# Reading the interface between a minibinder and Prp

A valine on an exposed helix sits at the centre of this binding site, with small side chains and polar amides around it. It belongs to the target, the ribosomal processing cysteine protease Prp from Acholeplasmataceae.

Target sequence: MIKYQVLKKNDSITHVSVNGHALYDRSGKDIVCASVSTAIIVTVNALEALGQNQTIDFVIEEGNFKLDVKNSNDIVNGLLNNLEYTLDELKKQYPKYIKNQKER

Starting minibinder, 77 residues: HLKEFIKRQYSHVMEVVKDDPEVAEELEEIKEEFLERFAEAEENGGDKGEKEEIFIEFTAALLRIILRFPRKKKKSS

Computed backbone of the complex, before any changes:
Amino acid sequence: MIKYQVLKKNDSITHVSVNGHALYDRSGKDIVCASVSTAIIVTVNALEALGQNQTIDFVIEEGNFKLDVKNSNDIVNGLLNNLEYTLDELKKQYPKYIKNQKER
Amino acid sequence: HLKEFIKRQYSHVMEVVKDDPEVAEELEEIKEEFLERFAEAEENGGDKGEKEEIFIEFTAALLRIILRFPRKKKKSS
Repeated sequence: MIKYQVLKKNDSITHVSVNGHALYDRSGKDIVCASVSTAIIVTVNALEALGQNQTIDFVIEEGNFKLDVKNSNDIVNGLLNNLEYTLDELKKQYPKYIKNQKER
Repeated sequence: HLKEFIKRQYSHVMEVVKDDPEVAEELEEIKEEFLERFAEAEENGGDKGEKEEIFIEFTAALLRIILRFPRKKKKSS
């Protein structure tokens, strides 16, 4: 199971975490894991290309992603809101394999 | 800078969707569209804010491609 969490303050994202494995298929063939990982990588690469290395901190490891926002701005919020939307939509497609930790 | 960014992002998404020719073609069209938009912005002397918007829109378009490629275990029979 992949678990993700998005924390916000004043409608701005301050933290994103994604942990675990979908176990939808075997490692290397798991399209659910691949889709989540690619969404993260694409977003982080865009943040870096747009000069956000000093406004955020992040860690990407096998089965573990964490991002903290040090200084919010429209670029960071735009990219992270889009990542949240994508994770929410992937959860709708794979409800057995992806869970939002803030879901009630 | 811009062309290298587009190529890098395209490669990541193509690895996910390459086994679906229809989605892979859509990704190719998005790449070509944004290459043209970047080139136009460069030629017209677009400011930094215009180029940043193109980066963000390209990223959003890539994520929509990932969403349009659901590999559900749906039995088609």

The binder lays helices 1 and 3 across that valine, Val42. Helix 3 runs from the target's Leu50 at one end of the site to its Ile31 and Gln93 at the other. Each variant below is made from the running best and compared with it. All structures and effects on binding are computed rather than measured.

## Helix 3, from the centre toward the target's Leu50

Relative to the starting design, L63W is predicted to weaken the association with the target greatly. The binder's Leu63 fits among the target's Ala39, Val42 and Asn82, where two helices meet. With tryptophan there, no reliable bound arrangement emerges. The indole is probably too large for this space, and leucine stays.

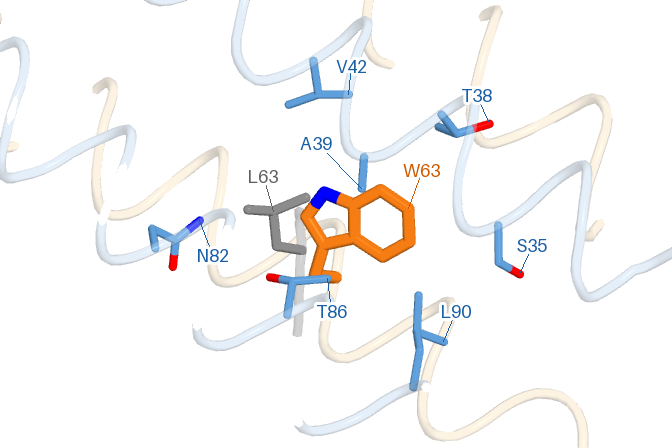
L63W near the target's Ala39, Val42, Asn82 and Thr86, with the old side chain gray, the new one orange and target residues blue. Throughout, dashed lines are the polar contacts of just the one model drawn; only those that persist from model to model count as bonds in the text.

Following I56V, the binder is expected to bind about as tightly as the running best. Valine, one carbon shorter, only grazes the target's Leu50, against which isoleucine rests, while the binder's Leu63 picks up the target's Thr86. Close packing at position 56 seems dispensable, but the mutation is not kept.

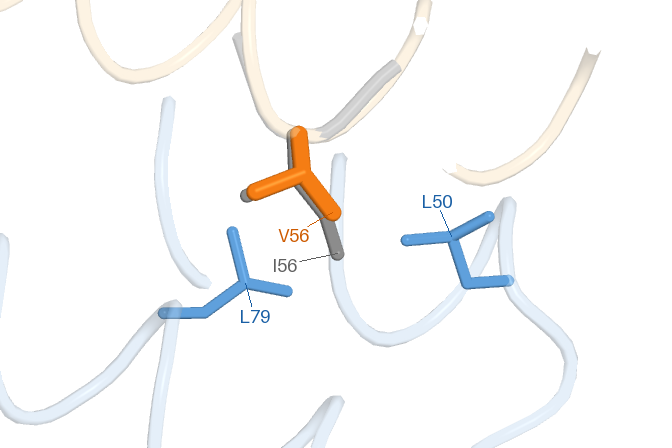
I56V beside the target's Leu50 and Leu79.

With R8K/E52D, the prediction is that the binder may well bind less avidly. Position 8, on helix 1, skims the target's Asn45 as either arginine or lysine, and both acids at position 52 lie against the target's Leu50. Charges and contacts are preserved, so neither explains the loss. The pair is dropped.

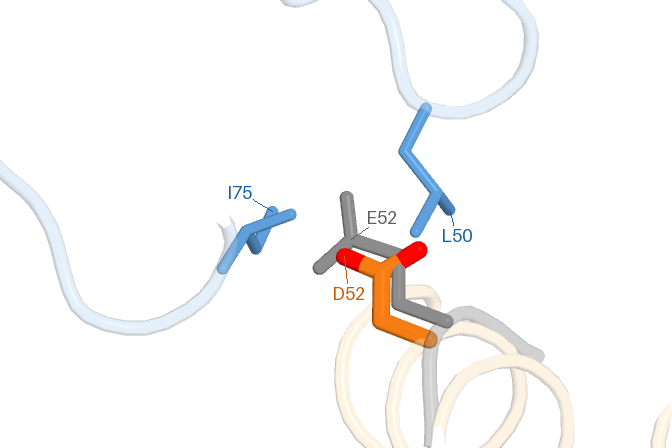
E52D beside the target's Leu50 and Ile75.

## Helix 1 and the target's Val42 and Asn45

Relative to the running best, V13F weakens the modelled association. The binder's Val13 scarcely reaches the target's Thr38 and Val42, whereas phenylalanine presses on both. However, the binder's Gln9 loses its hydrogen bonds to the target's Asn45 and Val42 backbone, and the binder's His12 comes off the target's Ile41. The ring appears to gain its contacts by displacing its neighbours, and valine stays.

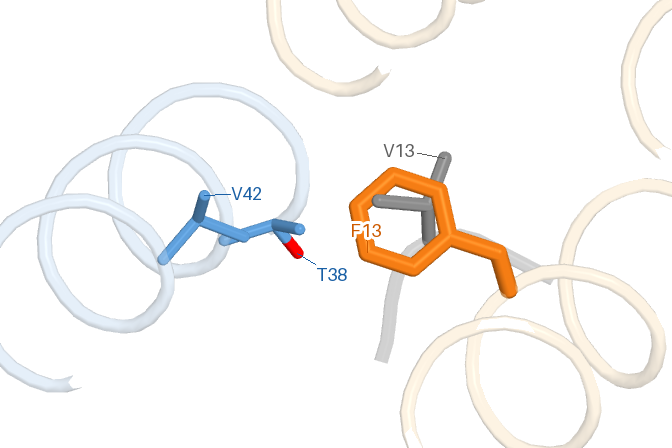
V13F facing the target's Thr38 and Val42.

Following Q9N/F55Y, the binder is predicted to bind more tightly. The shorter Asn9 gives up the hydrogen bond to the target's Val42 backbone but keeps its packing and the bond to Asn45. Tyr55 covers the target's Ala49 and Leu50 as phenylalanine does. Elsewhere, the binder's Thr59 and Leu63 gain the target's Val42 and Thr86, respectively, suggesting that helix 3 settles closer. Neither mutation can be credited alone, and both enter the running best.

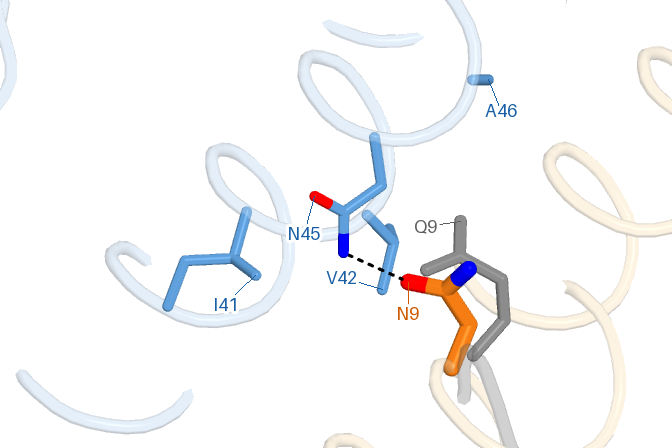
Q9N among the target's Ile41, Val42, Asn45 and Ala46.

## Along the length of the binding face

With Y55R/L63Y, the binder is expected to bind far less avidly. Arginine replaces an aromatic cover for the target's Ala49 and Leu50 with a charged chain, and tyrosine brings a large ring to the leucine's place by the target's Ala39 and Asn82. The complex cannot be modelled reliably. Crowding at position 63 would agree with L63W, though either mutation could contribute. Both are discarded.

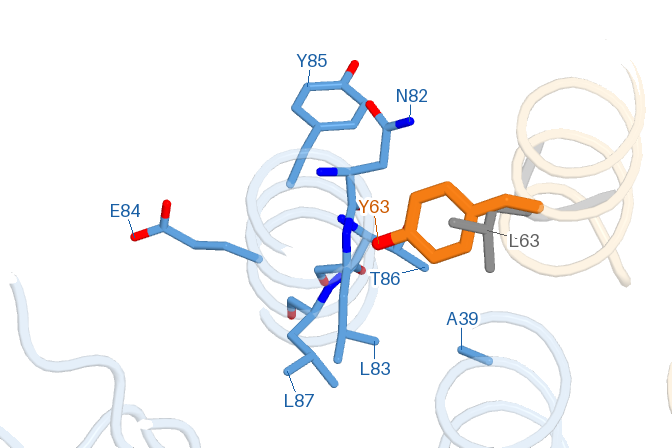
L63Y, with the variant laid onto the earlier design's pose, near the target's Ala39, Asn82 and Thr86.

Relative to the running best, E52I/F69Y sharply weakens the computed association. These mutations lie at opposite ends of the interface, where Glu52 meets the target's Leu50 and Phe69 meets its Ile31. One removes a charge, and the other adds a hydroxyl at a nonpolar contact. Without a trustworthy structure the cause remains open, and neither is kept.

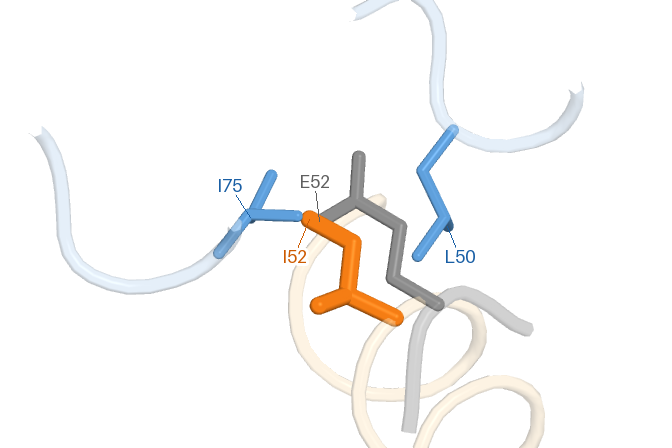
E52I near the target's Leu50 and Ile75.

Following N9Y/Y55N, the binder is predicted to bind much less tightly. Position 9 trades the small amide that bonds to the target's Asn45 for a bulky ring, while position 55 loses the ring lying over the target's Ala49 and Leu50. The binder's placement becomes uncertain. Crowding at one spot and lost packing at the other are both plausible, and the pair is rejected.

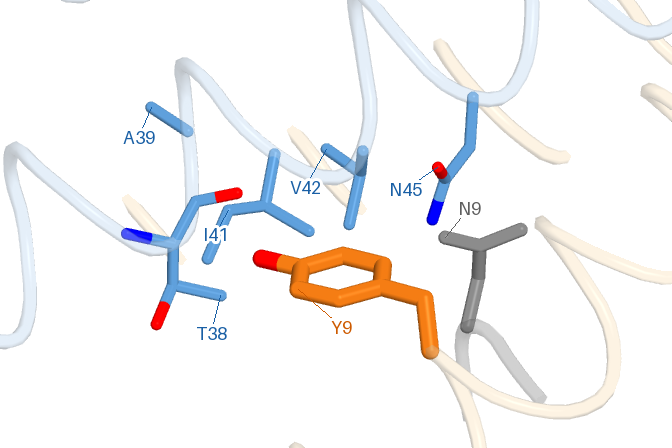
N9Y, with the variant laid onto the earlier design's pose, near the target's Ile41, Val42 and Asn45.

## Around the target's Gln93

With R71K/K75E, the modelled binder may well bind just as before. Arg71 lies against the target's Gln93 and Tyr94, and lysine retains only Gln93, while the binder's Ile56 gains the target's Leu79. Position 75 has no lasting contact with either charge, which may be why the reversal is tolerated. The running best is unchanged.

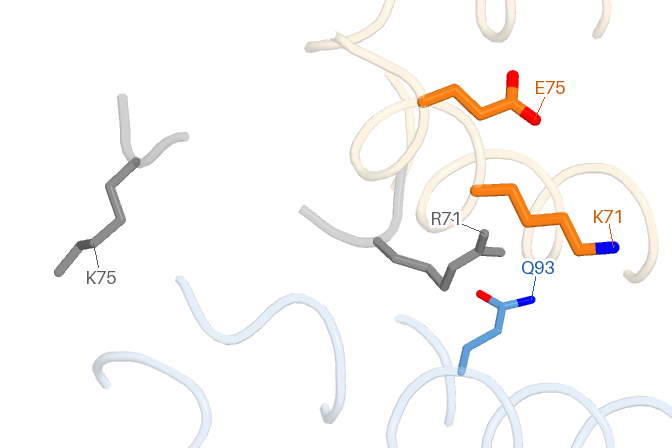
R71K/K75E, with the old binder laid onto the new pose, and the target's Gln93.

Relative to the running best, H12L/L67H/K75Y is predicted to weaken the association greatly. Leu12 has a lighter hold on the target's Ile41 than histidine does, and position 75 remains uninvolved. Leu67 nestles among the target's Tyr85, Thr86, Glu89 and Leu90; histidine loses Tyr85 but keeps the rest, along with a backbone hydrogen bond to the target's Gln93. Partly burying a polar imidazole may be costly, although this variant does not isolate it. All three are dropped.

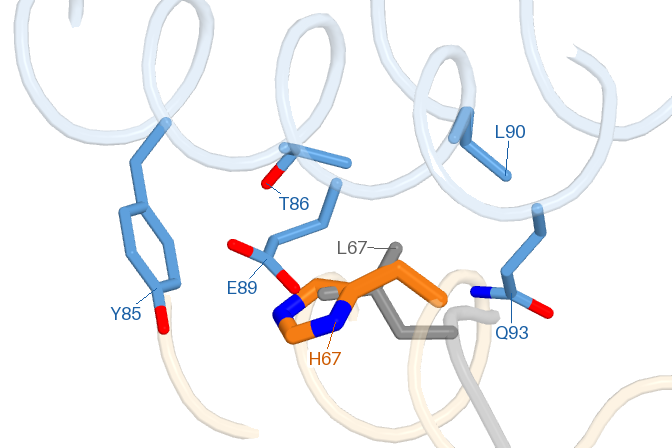
L67H among the target's Tyr85, Thr86, Glu89, Leu90 and Gln93.

## The target helix from Ser35 to Asn45

Following N9Y/E52K, the binder is expected to bind far less tightly. Tyrosine again replaces the amide beside the target's Val42 and Asn45, and lysine reverses the charge next to its Leu50. No dependable complex results. Two large losses now share N9Y, which makes it a suspect without clearing E52K. Neither is kept.

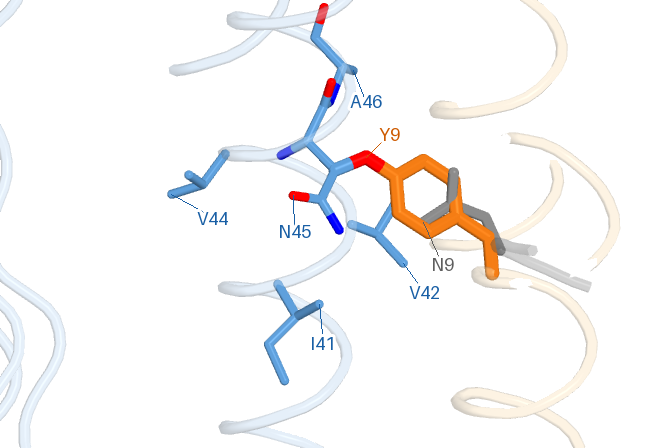
N9Y beside the target's Ile41, Val42, Asn45 and Ala46.

With N9Y/L63Q/I66S, the binder is predicted to bind much less avidly. Besides the ring at position 9, this variant puts a polar amide in place of the central Leu63 and a small hydroxyl in place of Ile66, which covers the target's Ser35, Thr38 and Ala39. The new contacts cannot be established, and any of the three could be responsible. The variant is set aside.

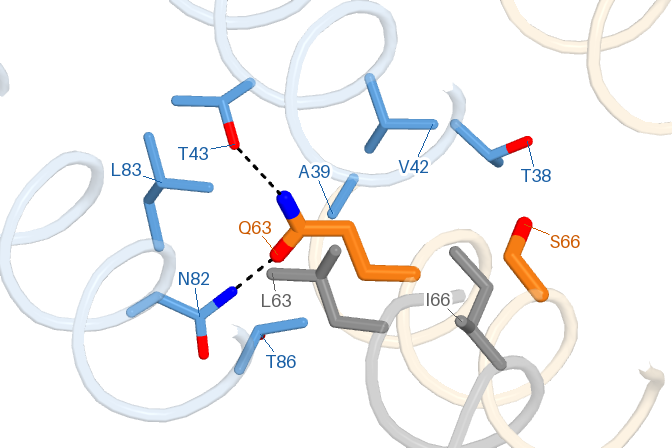
L63Q/I66S near the target's Thr38, Ala39, Val42, Asn82 and Thr86.

Relative to the running best, R8K/H12L/A24V strengthens the computed association. Lys8 brushes the target's Asn45 as arginine does, and Val24, on helix 2, has no stable contact, like the alanine before it. Leu12 exchanges histidine's packing against the target's Ile41 for light touches on Thr38, Ile41, Val42 and Asn45, while the binder's Leu63 loses Val42. Leucine may suit this largely nonpolar patch, but the contacts do not explain the gain.

All three mutations are carried forward. Notice that R8K and H12L each appear earlier in a losing variant, so suspicion shifts toward their companions there, especially E52D and L67H.

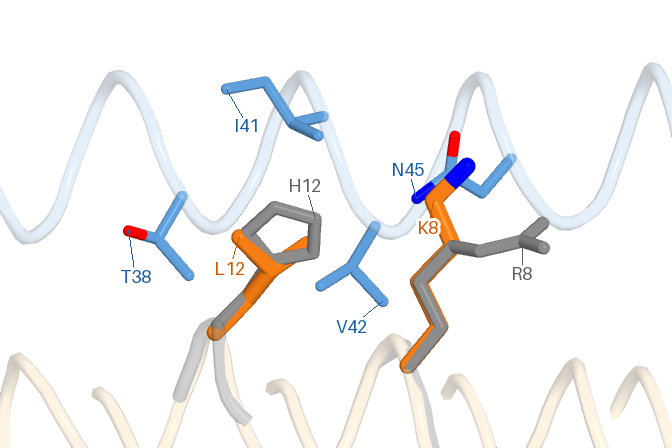
H12L and R8K facing the target's Thr38, Ile41, Val42 and Asn45.

Following I66A, the binder is predicted to bind far less tightly. Alanine cannot maintain isoleucine's contacts with the target's Ser35, Thr38 and Ala39. The binder's Leu62 also loses the target's Val42, although Leu63 regains it and Leu12 settles against the target's Ile41. Small target side chains probably leave a hollow that the binder must fill, so Ile66 stays.

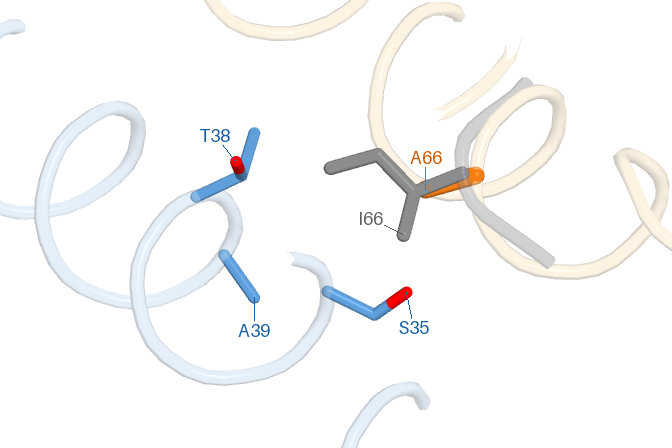
I66A over the target's Ser35, Thr38 and Ala39.

## The two ends of helix 3

With K74R, the binder may well bind just as before, according to the prediction. Neither side chain engages the target steadily, and the positive charge is conserved, so there is little to change. Lysine is retained.

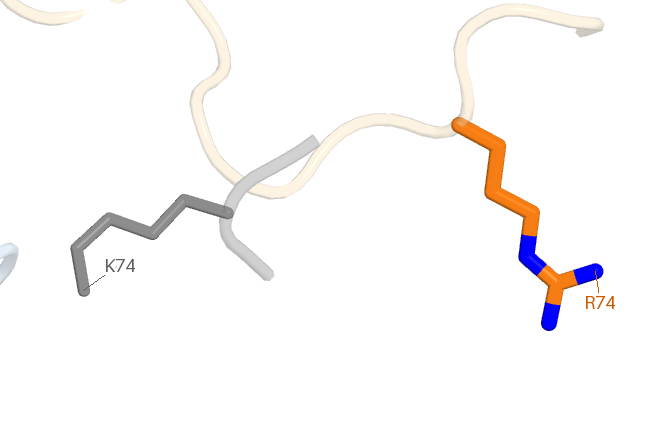
K74R, with the old binder laid onto the new pose and no target residue close enough to draw.

Relative to the running best, I56K/A60N/K74G weakens the modelled association. Position 56 shifts from the target's Leu50 to its Leu79, Asn60 rests against the target's Asn82 where alanine hardly reaches, and position 74 remains out of steady contact. A charge beside leucines, a crowded amide or a helix loosened by glycine could each be the cost. None is kept.

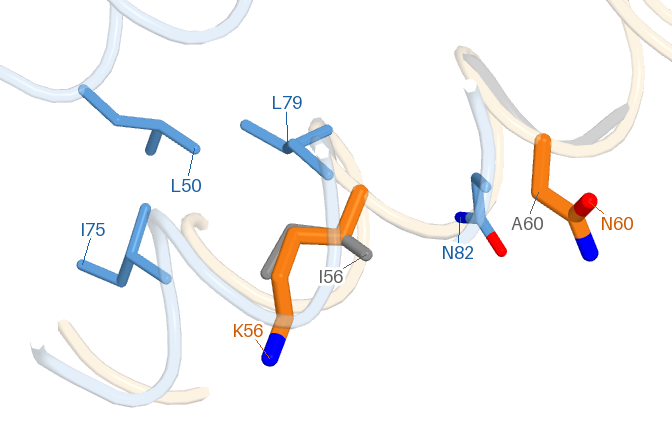
I56K/A60N near the target's Leu50, Ile75, Leu79 and Asn82.

Following E52Q, the binder is expected to bind about as tightly as the running best. Glutamine keeps glutamate's length and its contact with the target's Leu50, and also reaches the target's Ile75. The negative charge thus seems unnecessary. Reach may matter more, given the loss with R8K/E52D. Glu52 stays.

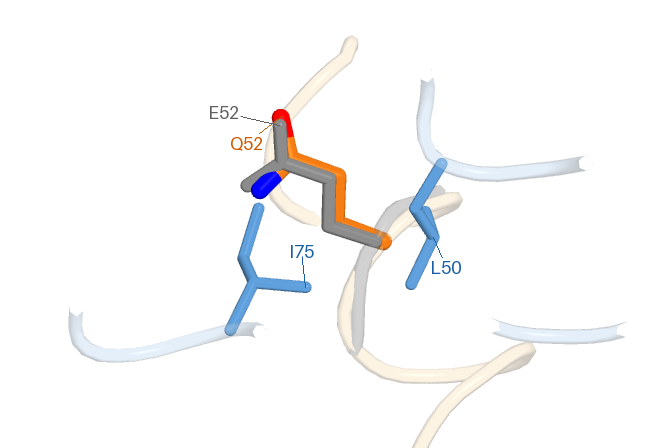
E52Q beside the target's Leu50 and Ile75.

## Between the target's Ile31 and Tyr94

With P70M, the binder is predicted to bind more avidly. Proline meets only the target's Tyr94, a loop residue. Methionine extends among the target's Ile31, Val32, Ser35, Leu90 and Tyr94, and makes a backbone hydrogen bond to Tyr94. Its flexible side chain appears to fill a mostly hydrophobic pocket, and removing proline may also let the helix continue more regularly.

The effects spread along the interface. The binder's Arg71 gains a salt bridge with the target's Glu89, and Leu12 gains the target's Val42, while Leu62 loses that valine and Leu67 loses its backbone hydrogen bond to the target's Gln93. P70M joins the running best.

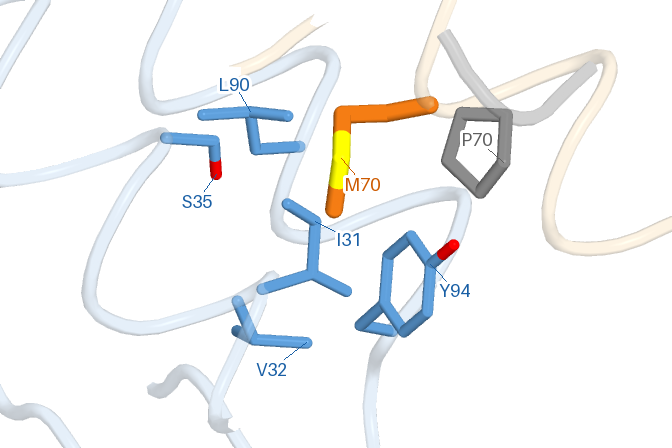
P70M among the target's Ile31, Val32, Ser35, Leu90 and Tyr94.

Relative to the running best, I66M/K73W leaves the predicted association essentially unaltered. Met66 covers the target's Ser35, Thr38 and Ala39 as isoleucine does, which fits a need for nonpolar bulk more than for one exact shape. Trp73 leans on the target's Ile31, whereas lysine only skims its Tyr94. The binder's Val16 gains Ile31 too, but Thr59 loses the target's Val42 and Leu63 trades the target's Asn82 for Val42. Gains and losses may cancel, and the pair is not adopted.

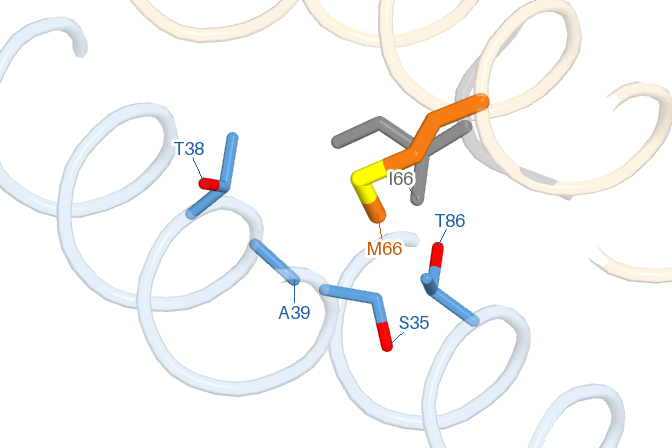
I66M near the target's Ser35, Thr38, Ala39 and Thr86.

## The whole interface

The best design overall carries R8K/Q9N/H12L/A24V/F55Y/P70M. It is predicted to bind far more tightly than the starting design, and its interface is modelled with confidence.

Final sequence: HLKEFIKKNYSLVMEVVKDDPEVVEELEEIKEEFLERFAEAEENGGDKGEKEEIYIEFTAALLRIILRFMRKKKKSS

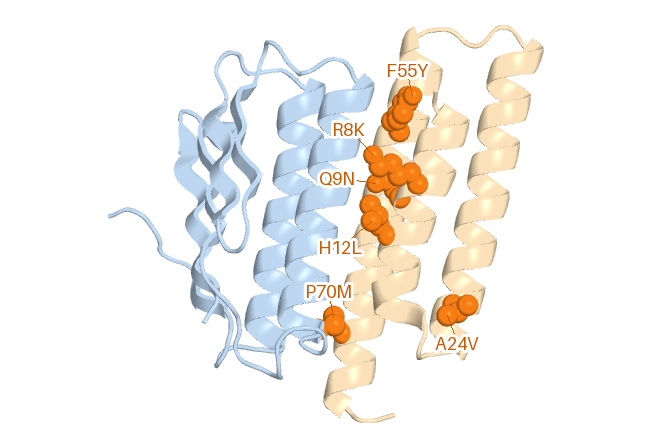
The final complex, with the target pale blue, the binder pale orange and the side chains that differ from the start as orange spheres.

The predictions favor a ridge of well-fitted nonpolar side chains along binder helix 3. The clearest evidence, from single mutations, supports leucine at 63 between the target's helices, isoleucine at 66 over its Ser35, Thr38 and Ala39, and methionine at 70 in the pocket by its Tyr94. Methionine also seems acceptable at 66. The binder's Leu67 and Phe69 extend this ridge, with Arg71 pairing with the target's Glu89 alongside.

Elsewhere, the favored design places a small amide at 9 to bond with the target's Asn45, leucine at 12 by its Val42, and an aromatic ring at 55 over its Ala49 and Leu50, though these preferences come from combined mutations. The binder's Phe5, Val16 and Thr59 also make contact but are untested. Positions 52, 56 and 74 tolerate glutamine, valine and arginine, respectively.

The predictions disfavor large rings at 13 and 63, and probably at 9, as well as a small side chain at 66. Less directly, they argue against polar replacements at 63 and 67 and against giving up the ring at 55. They favor adding bulk where the target leaves room, and keeping side chains compact where the helices already lie close.